The target is cysteine desulfurase from Carnobacterium.

Target sequence: MAFEKEATLLGSKETFKVNPNAKKYTLRDNGFEETKKGNFQLMRTMDTNLLNKQGVKLKIVISDEVKELKISITTGNGLRPVNIYNGDAYKEIREKVAFTFTDLIERGVLEKI

Starting minibinder: NIIRIIIEIIRYIRILRILVIRRERIFRIKIRMRERGRNGREEREYRRLTRLYNRIQRLENKVKRIIEKLERELERQ

In silico complex, binder last:
């Protein structure tokens, strides 16, 4: 995935962007960690599965200028994308993802478009 | 040294289970606090819980990587 000004999860109709007022400290306060390239990454396990390859995780990467982002939901090992909006199997995970994005919006990290 | 590797994997799986249980409890508390609304004291507690939740998530990721490394070492035995 390339950095973009706007990002949408696979299967979702909701699109997000980085809050224009967000700063590096805003990201650090909300669980983002700086990568070796100077970008900011948040990783969240969305289920209780103890094995990485069977789990579901959310990943958000924000560019070093705090202007662009990538978002994805994958299996625990990161190798396959997961469409949590397809079927009933992901209902609880959809609730956790929705809460996570609402929290990030409330805290001034993201904006919904 | 197969036995040592297996023992360490078991120890780290136990740690991971504890982290997941605590993360889920914190998440449930945060949901209830958001639904009820928060005053100044509750906002400080919400921020504290958010920092703790984030720390636990980072520890989970680290523990998972350790388990994966040990599993690969076990396969080489």
């Amino acid at each position: 995935m390339a950095f973009e000004k706007e990002a949408t999860l696979l299967g979702s109709k909701e699109t997000f962007k980085v809050n224009p007022n967000a700063k590096k400290y805003t990201l650090r306060d909300n669980g983002f960690e700086e990568t070796k390239k100077g970008n900011f990454q948040l990783m969240r396990t969305m289920d209780t599965n103890l094995l990485n390859k069977q789990g579901v995780k959310l990943k958000i990467v924000i560019s070093d200028e705090v202007k662009e982002l990538k978002i994805s939901i994958t299996t625990g090992n990161g190798l396959r994308p997961v469409n949590i909006y397809n079927g009933d199997a992901y209902k609880e995970i959809r609730e956790k993802v929705a809460f996570t994005f609402t929290d990030l919006i409330e805290r001034g990290v993201l904006e919904k478009i | 040294n197969i036995i040592r590797i297996i023992i360490e994997i078991i120890r780290y799986i136990r740690i991971l289970r504890i982290l997941v249980i605590r993360r889920e409890r914190i998440f449930r508390i945060k949901i209830r606090m958001r639904e009820r609304g928060r005053n100044g004291r509750e906002e400080r507690e919400y921020r504290r819980l958010t920092r703790l939740y984030n720390r636990i998530q980072r520890l989970e990721n680290k523990v998972k990587r350790i388990i994966e490394k040990l599993e690969r070492e076990l396969e080489r035995q």

Every structure and binding outcome here comes from computational prediction, not measurement.

Problem: Would a binder carrying F27->A + K30->H + E68->T be expected to bind less well than the starting design?

Solution: Yes, far weaker binding is predicted. On the binder's first helix, F27 rests against target K96 and F99, and K30 forms a salt bridge with target D103. On its second, E68 hydrogen-bonds to target N52. The variant cannot be placed reliably, perhaps because the shorter side chains no longer reach these partners. The edits are dropped.

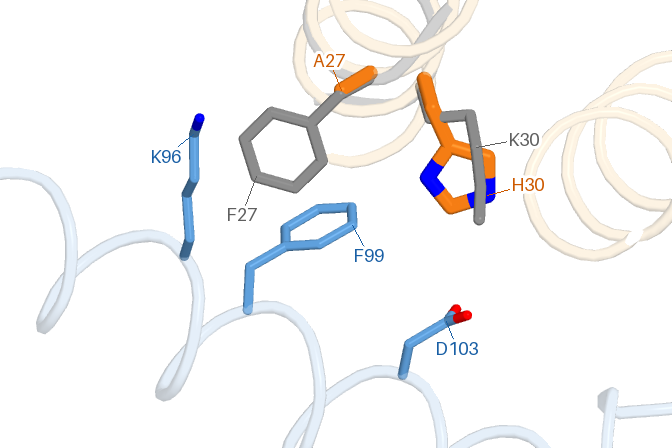
K30->H and F27->A overlaid on the earlier pose near target K96, F99 and D103, with old side chains gray, new ones orange and target residues blue. Here and below, any dashes link polar atoms that lie close in one sampled model; the text follows the consensus of the predictions, so the two can differ.

Problem: In what direction, if any, would R28->N + N54->Y + Q57->V move predicted binding?

Solution: Downward. R28 on the first helix pairs with target E92, while N54 and Q57 on the second hydrogen-bond to target R44 and the T45 backbone, respectively. The new contacts are uncertain, but asparagine lacks the charge and valine's side chain cannot hydrogen-bond. The starting design stays.

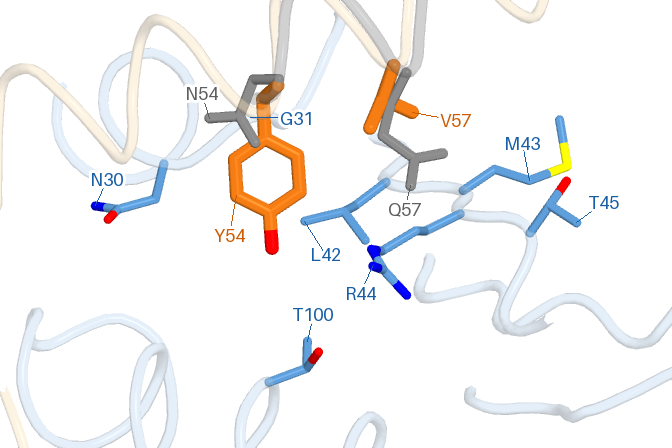
N54->Y and Q57->V near target G31, R44 and T45.

Problem: What is the expected binding outcome of R17->K + E24->G + R47->E?

Solution: Much diminished binding is predicted, so none is kept. Binder R17 only grazes target L50, and R47 sits near the like-charged target R107. E24, however, lies against target T48 and forms a salt bridge with target K96. Glycine removes that side chain and tends to loosen helices, making it the main suspect, though no dependable pose confirms this.

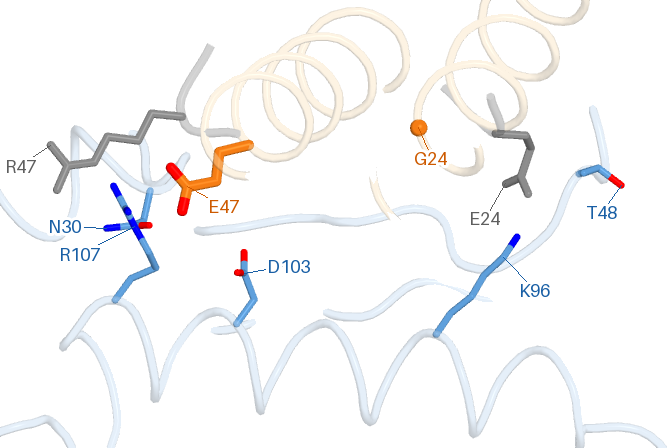
E24->G and R47->E overlaid on the earlier pose near target T48, K96 and R107.

Problem: So if I introduce I2->R + R23->E + E60->I, does predicted binding go down?

Solution: No, it holds about steady. Binder position 2 makes no lasting contact either way. R23 touches target T45 and bonds to the target's D47 backbone, but lies near the positive target K96. E23 trades those contacts for a salt bridge with that lysine. I60 meets target T45 more fully than E60 does, while binder E68 loses its bond to target N52. Gains and losses may cancel, and the starting design stays.

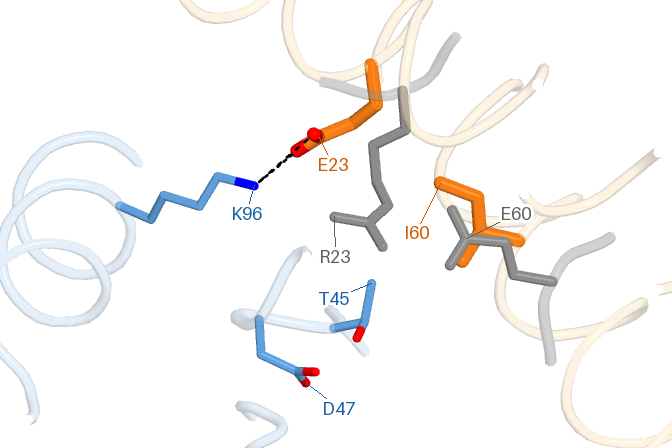
R23->E and E60->I near target T45, D47 and K96.

Problem: Gain, loss or no change in predicted binding from R23->N + F27->I + R47->Y?

Solution: A large loss, and the edits are discarded. They remove positive charges near target K96 and R107, but also the binder's aromatic ring against target K96 and F99. The variant finds no convincing placement. Together with the first round, this suggests that position 27 needs a ring, although neither round isolates it.

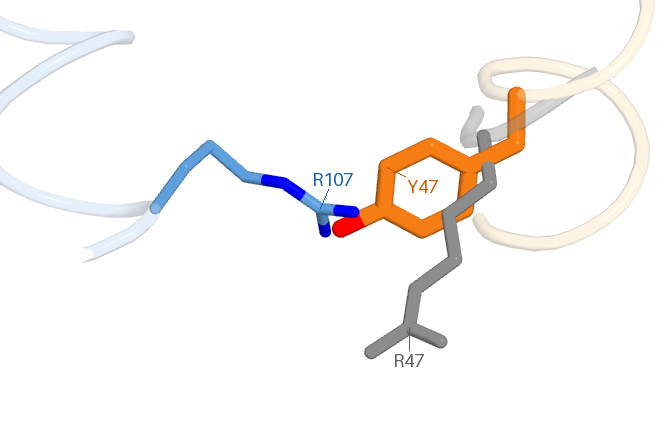
R47->Y overlaid on the earlier pose near target R107.

Problem: Would the K30->R + R34->M + E60->I variant be expected to bind less well than the best design so far?

Solution: Yes, weaker binding is predicted, so the start stands. Binder R34 lies across target F99, T102 and D103, bonds to the F99 backbone, and forms salt bridges with target D103 and E106. Neutral methionine cannot supply those bridges. With the new pose uncertain, K30->R beside target D103 may also contribute.

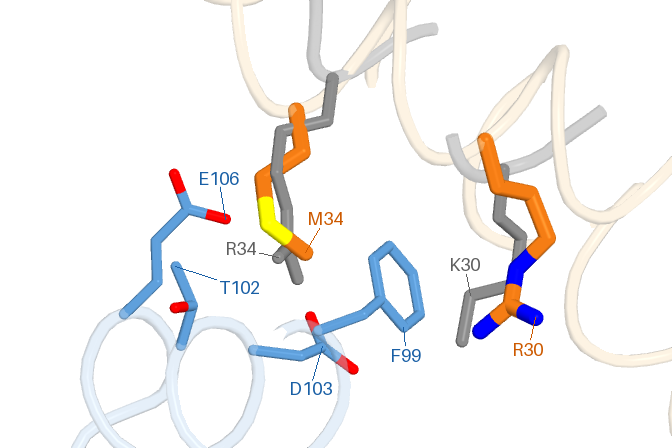
R34->M and K30->R near target F99, T102, D103 and E106.

Problem: In what direction, if any, would R23->Y + E60->N + K64->S move modelled binding?

Solution: Downward, and nothing is carried forward. All three original residues meet target T45: R23 leans on it, E60 brushes it, and K64 hydrogen-bonds to it while touching target N52. Remodelling this patch may disturb the fit, but there is no trustworthy pose to show how.

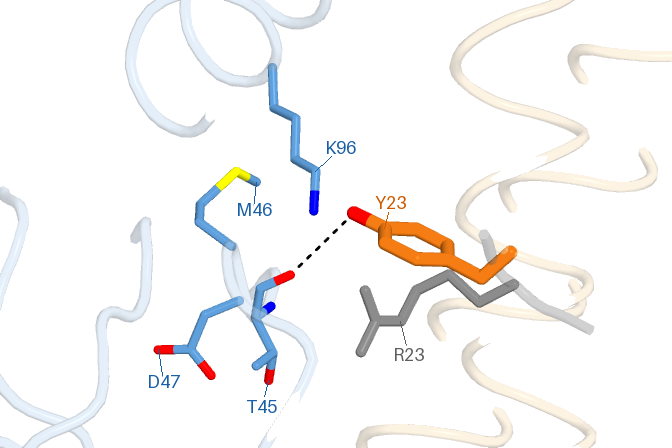
R23->Y near target T45, M46, D47 and K96.

Problem: What is the expected binding outcome of R28->A + I31->E?

Solution: Diminished binding is predicted, so both are dropped. Alanine cannot keep binder R28's salt bridge with target E92, and glutamate puts a charge where I31 makes a hydrophobic contact with target F99. Either could matter, and the new contacts are unresolved.

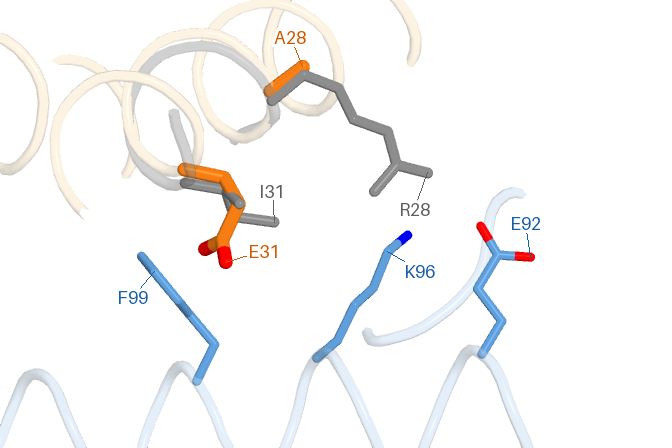
I31->E and R28->A overlaid on the earlier pose near target E92, K96 and F99.

Problem: So if I introduce E43->S + Y46->F + K64->Q, does computed binding go down?

Solution: No, it stays about level. These second-helix edits give up a salt bridge with target R107 and hydrogen bonds to target D103 and T45. Possibly in compensation, binder R41 pairs with target E106 and V20 reaches target L50. Binder R23 also moves its backbone bond from target D47 to T45. The starting design remains the best design so far.

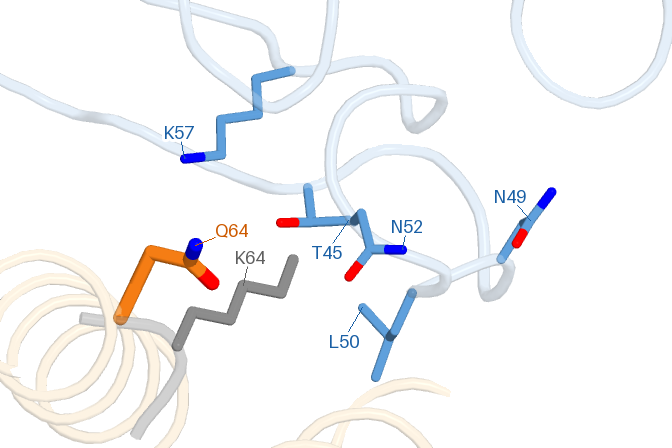
K64->Q near target T45, N52 and K57.

Problem: Gain, loss or no change in modelled binding from E24->G + N54->Y + K64->Y?

Solution: A large loss, with no reliable placement, and none is kept. Glycine again removes the partner of target K96. Bulky tyrosines may also fit poorly where binder N54 and K64 bond to target R44 and T45. Both rounds containing E24->G fare very badly, which implicates it without proof.

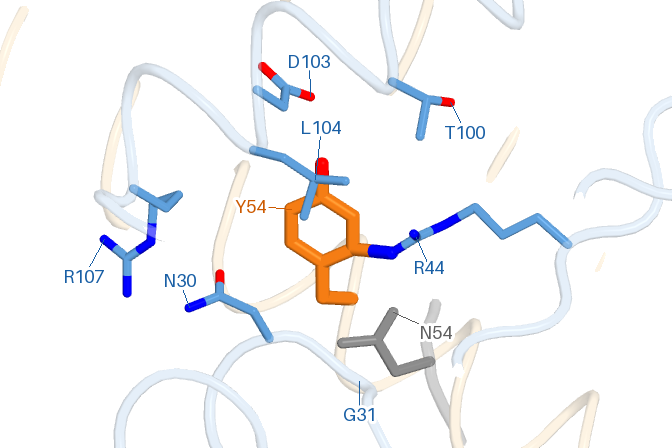
N54->Y near target N30, G31 and R44.

Problem: Would the R34->K + Q57->L variant be expected to bind less well than the best design so far?

Solution: Yes, weaker binding is predicted, so the start stays. Lysine keeps the charge facing target D103 and E106 but lacks arginine's broad hydrogen-bonding tip. Leucine cannot reproduce binder Q57's bond to the target's T45 backbone. Both explanations are tentative, as the pose is unsettled.

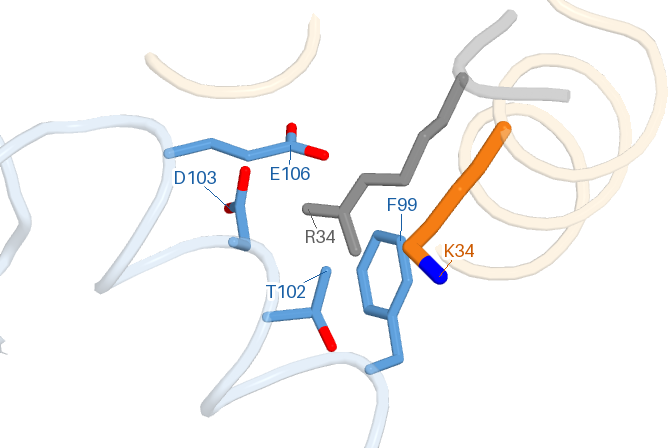
R34->K near target F99, T102, D103 and E106.

Problem: In what direction, if any, would R23->H + K30->R move predicted binding?

Solution: Downward, and both are set aside. Histidine may not reach the target backbone as R23 does. Arginine could in principle keep K30's bridge to target D103, yet both variants carrying it fall behind. Shape may matter alongside charge, though no clear pose shows it.

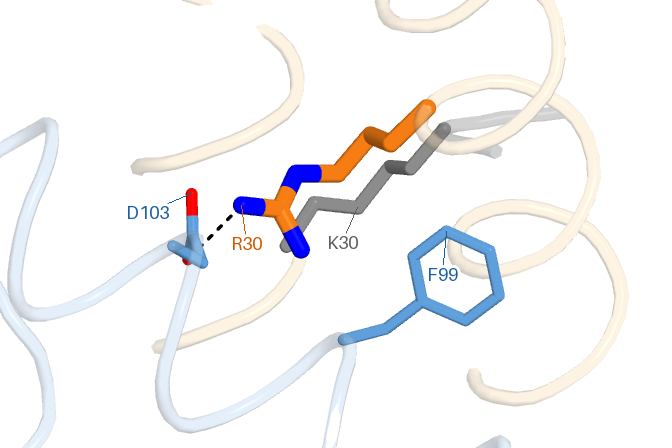
K30->R near target F99 and D103.

Problem: What is the expected binding outcome of F27->Y + I31->F?

Solution: Improved binding is predicted. Y27 keeps a ring against target K96 and F99. F31 retains isoleucine's contact with target F99 and extends to target E95, while binder V20 picks up target L50. Broader aromatic coverage plausibly helps, though the edits cannot be credited separately. Both are carried forward in the new best design so far.

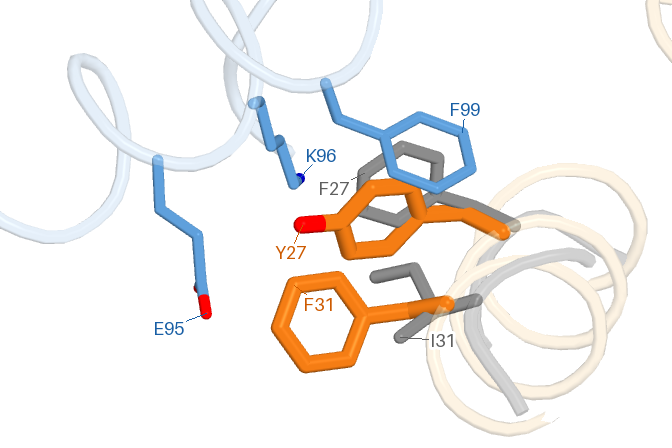
F27->Y and I31->F near target E95, K96 and F99.

Problem: So if I now introduce R23->E + F31->K + R38->Y, does predicted binding go down?

Solution: Yes, it drops, despite new salt bridges from E23 to target K96 and from K31 to target E95. K31 still touches target F99, but without a ring. In the binder's loop, Y38 only skims target E106, R38's salt-bridge partner. Binder Y46 and E68 also lose contacts with target D103 and N52. The new charge pairs apparently do not repay these losses, and the edits are dropped.

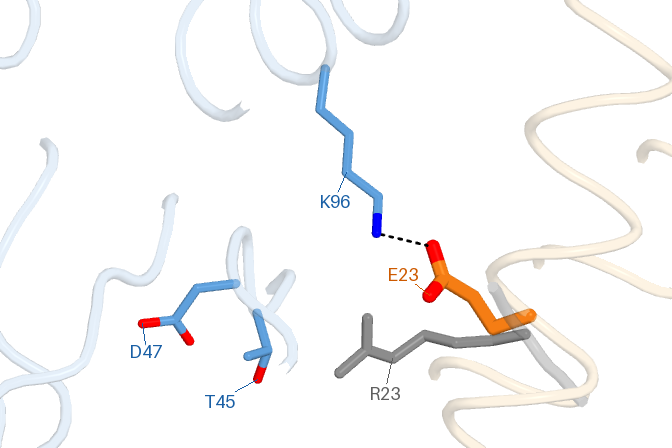
R23->E near target T45, D47 and K96.

Problem: Gain, loss or no change in computed binding from F31->G + R38->M?

Solution: A large loss, so neither is kept. Glycine leaves no side chain to cover target E95 and F99, and methionine has no charge for target E106. The pose is uncertain, but the steeper fall than in the previous round fits a need for bulk at binder position 31.

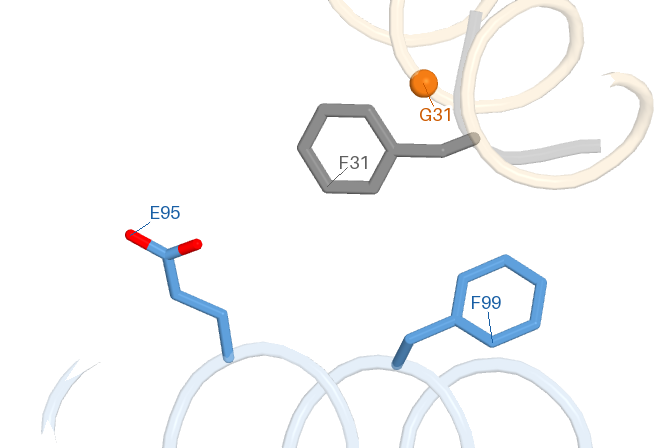
F31->G near target E95 and F99.

Problem: Would the I13->E + V20->L + K64->Q variant be expected to bind less well than the best design so far?

Solution: No, far better binding is predicted, and all three are kept. Binder position 13 has no lasting contact before or after. V20 touches target T48 and L50, whereas the longer L20 spans target T45 and L50. Q64 gives up lysine's bond to target T45 and just brushes target K57. Binder R23 shifts from target K96 toward R44 and bonds to the target's T45 backbone, while binder N61 gains a bond to the backbone of target M43. Since K64->Q also appears in a neutral round, leucine is a tempting explanation, but no variant tests it alone.

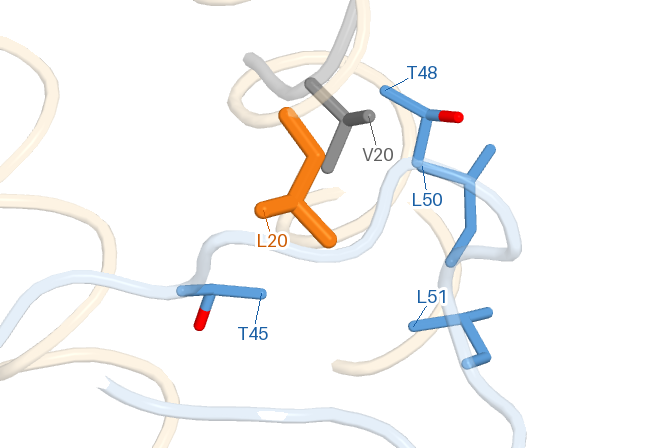
V20->L near target T45, T48, L50 and L51.

The best design overall carries I13->E + V20->L + F27->Y + I31->F + K64->Q. Its interface is confidently modelled, and it is predicted to bind far better than the start.

Final sequence: NIIRIIIEIIRYERILRILLIRRERIYRIKFRMRERGRNGREEREYRRLTRLYNRIQRLENKVQRIIEKLERELERQ

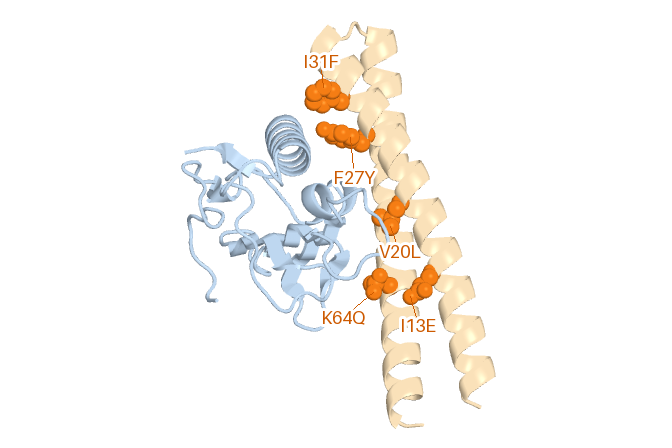
The final complex, with the target pale blue, the binder pale orange and side chains that differ from the start as orange spheres.

The predictions favor a first helix with aromatic rings at binder positions 27 and 31 over target F99, and a hydrophobic side chain such as leucine at 20 against target T45 and L50. Around these, they favor complementary charges: binder E24 for target K96, R28 for target E92, K30 and R34 for target D103, and loop residue R38 for target E106. On the second helix, they favor the hydrogen-bonding amides N54, Q57 and N61 facing target G31, M43 and R44, while binder positions 43, 46 and 64 appear more tolerant.

Because the edits come in groups, each preference is an inference. The predictions argue against glycine at binder positions 24 or 31, losing the ring at 27, placing a charge at 31, and assuming that lysine and arginine are interchangeable at 30 and 34.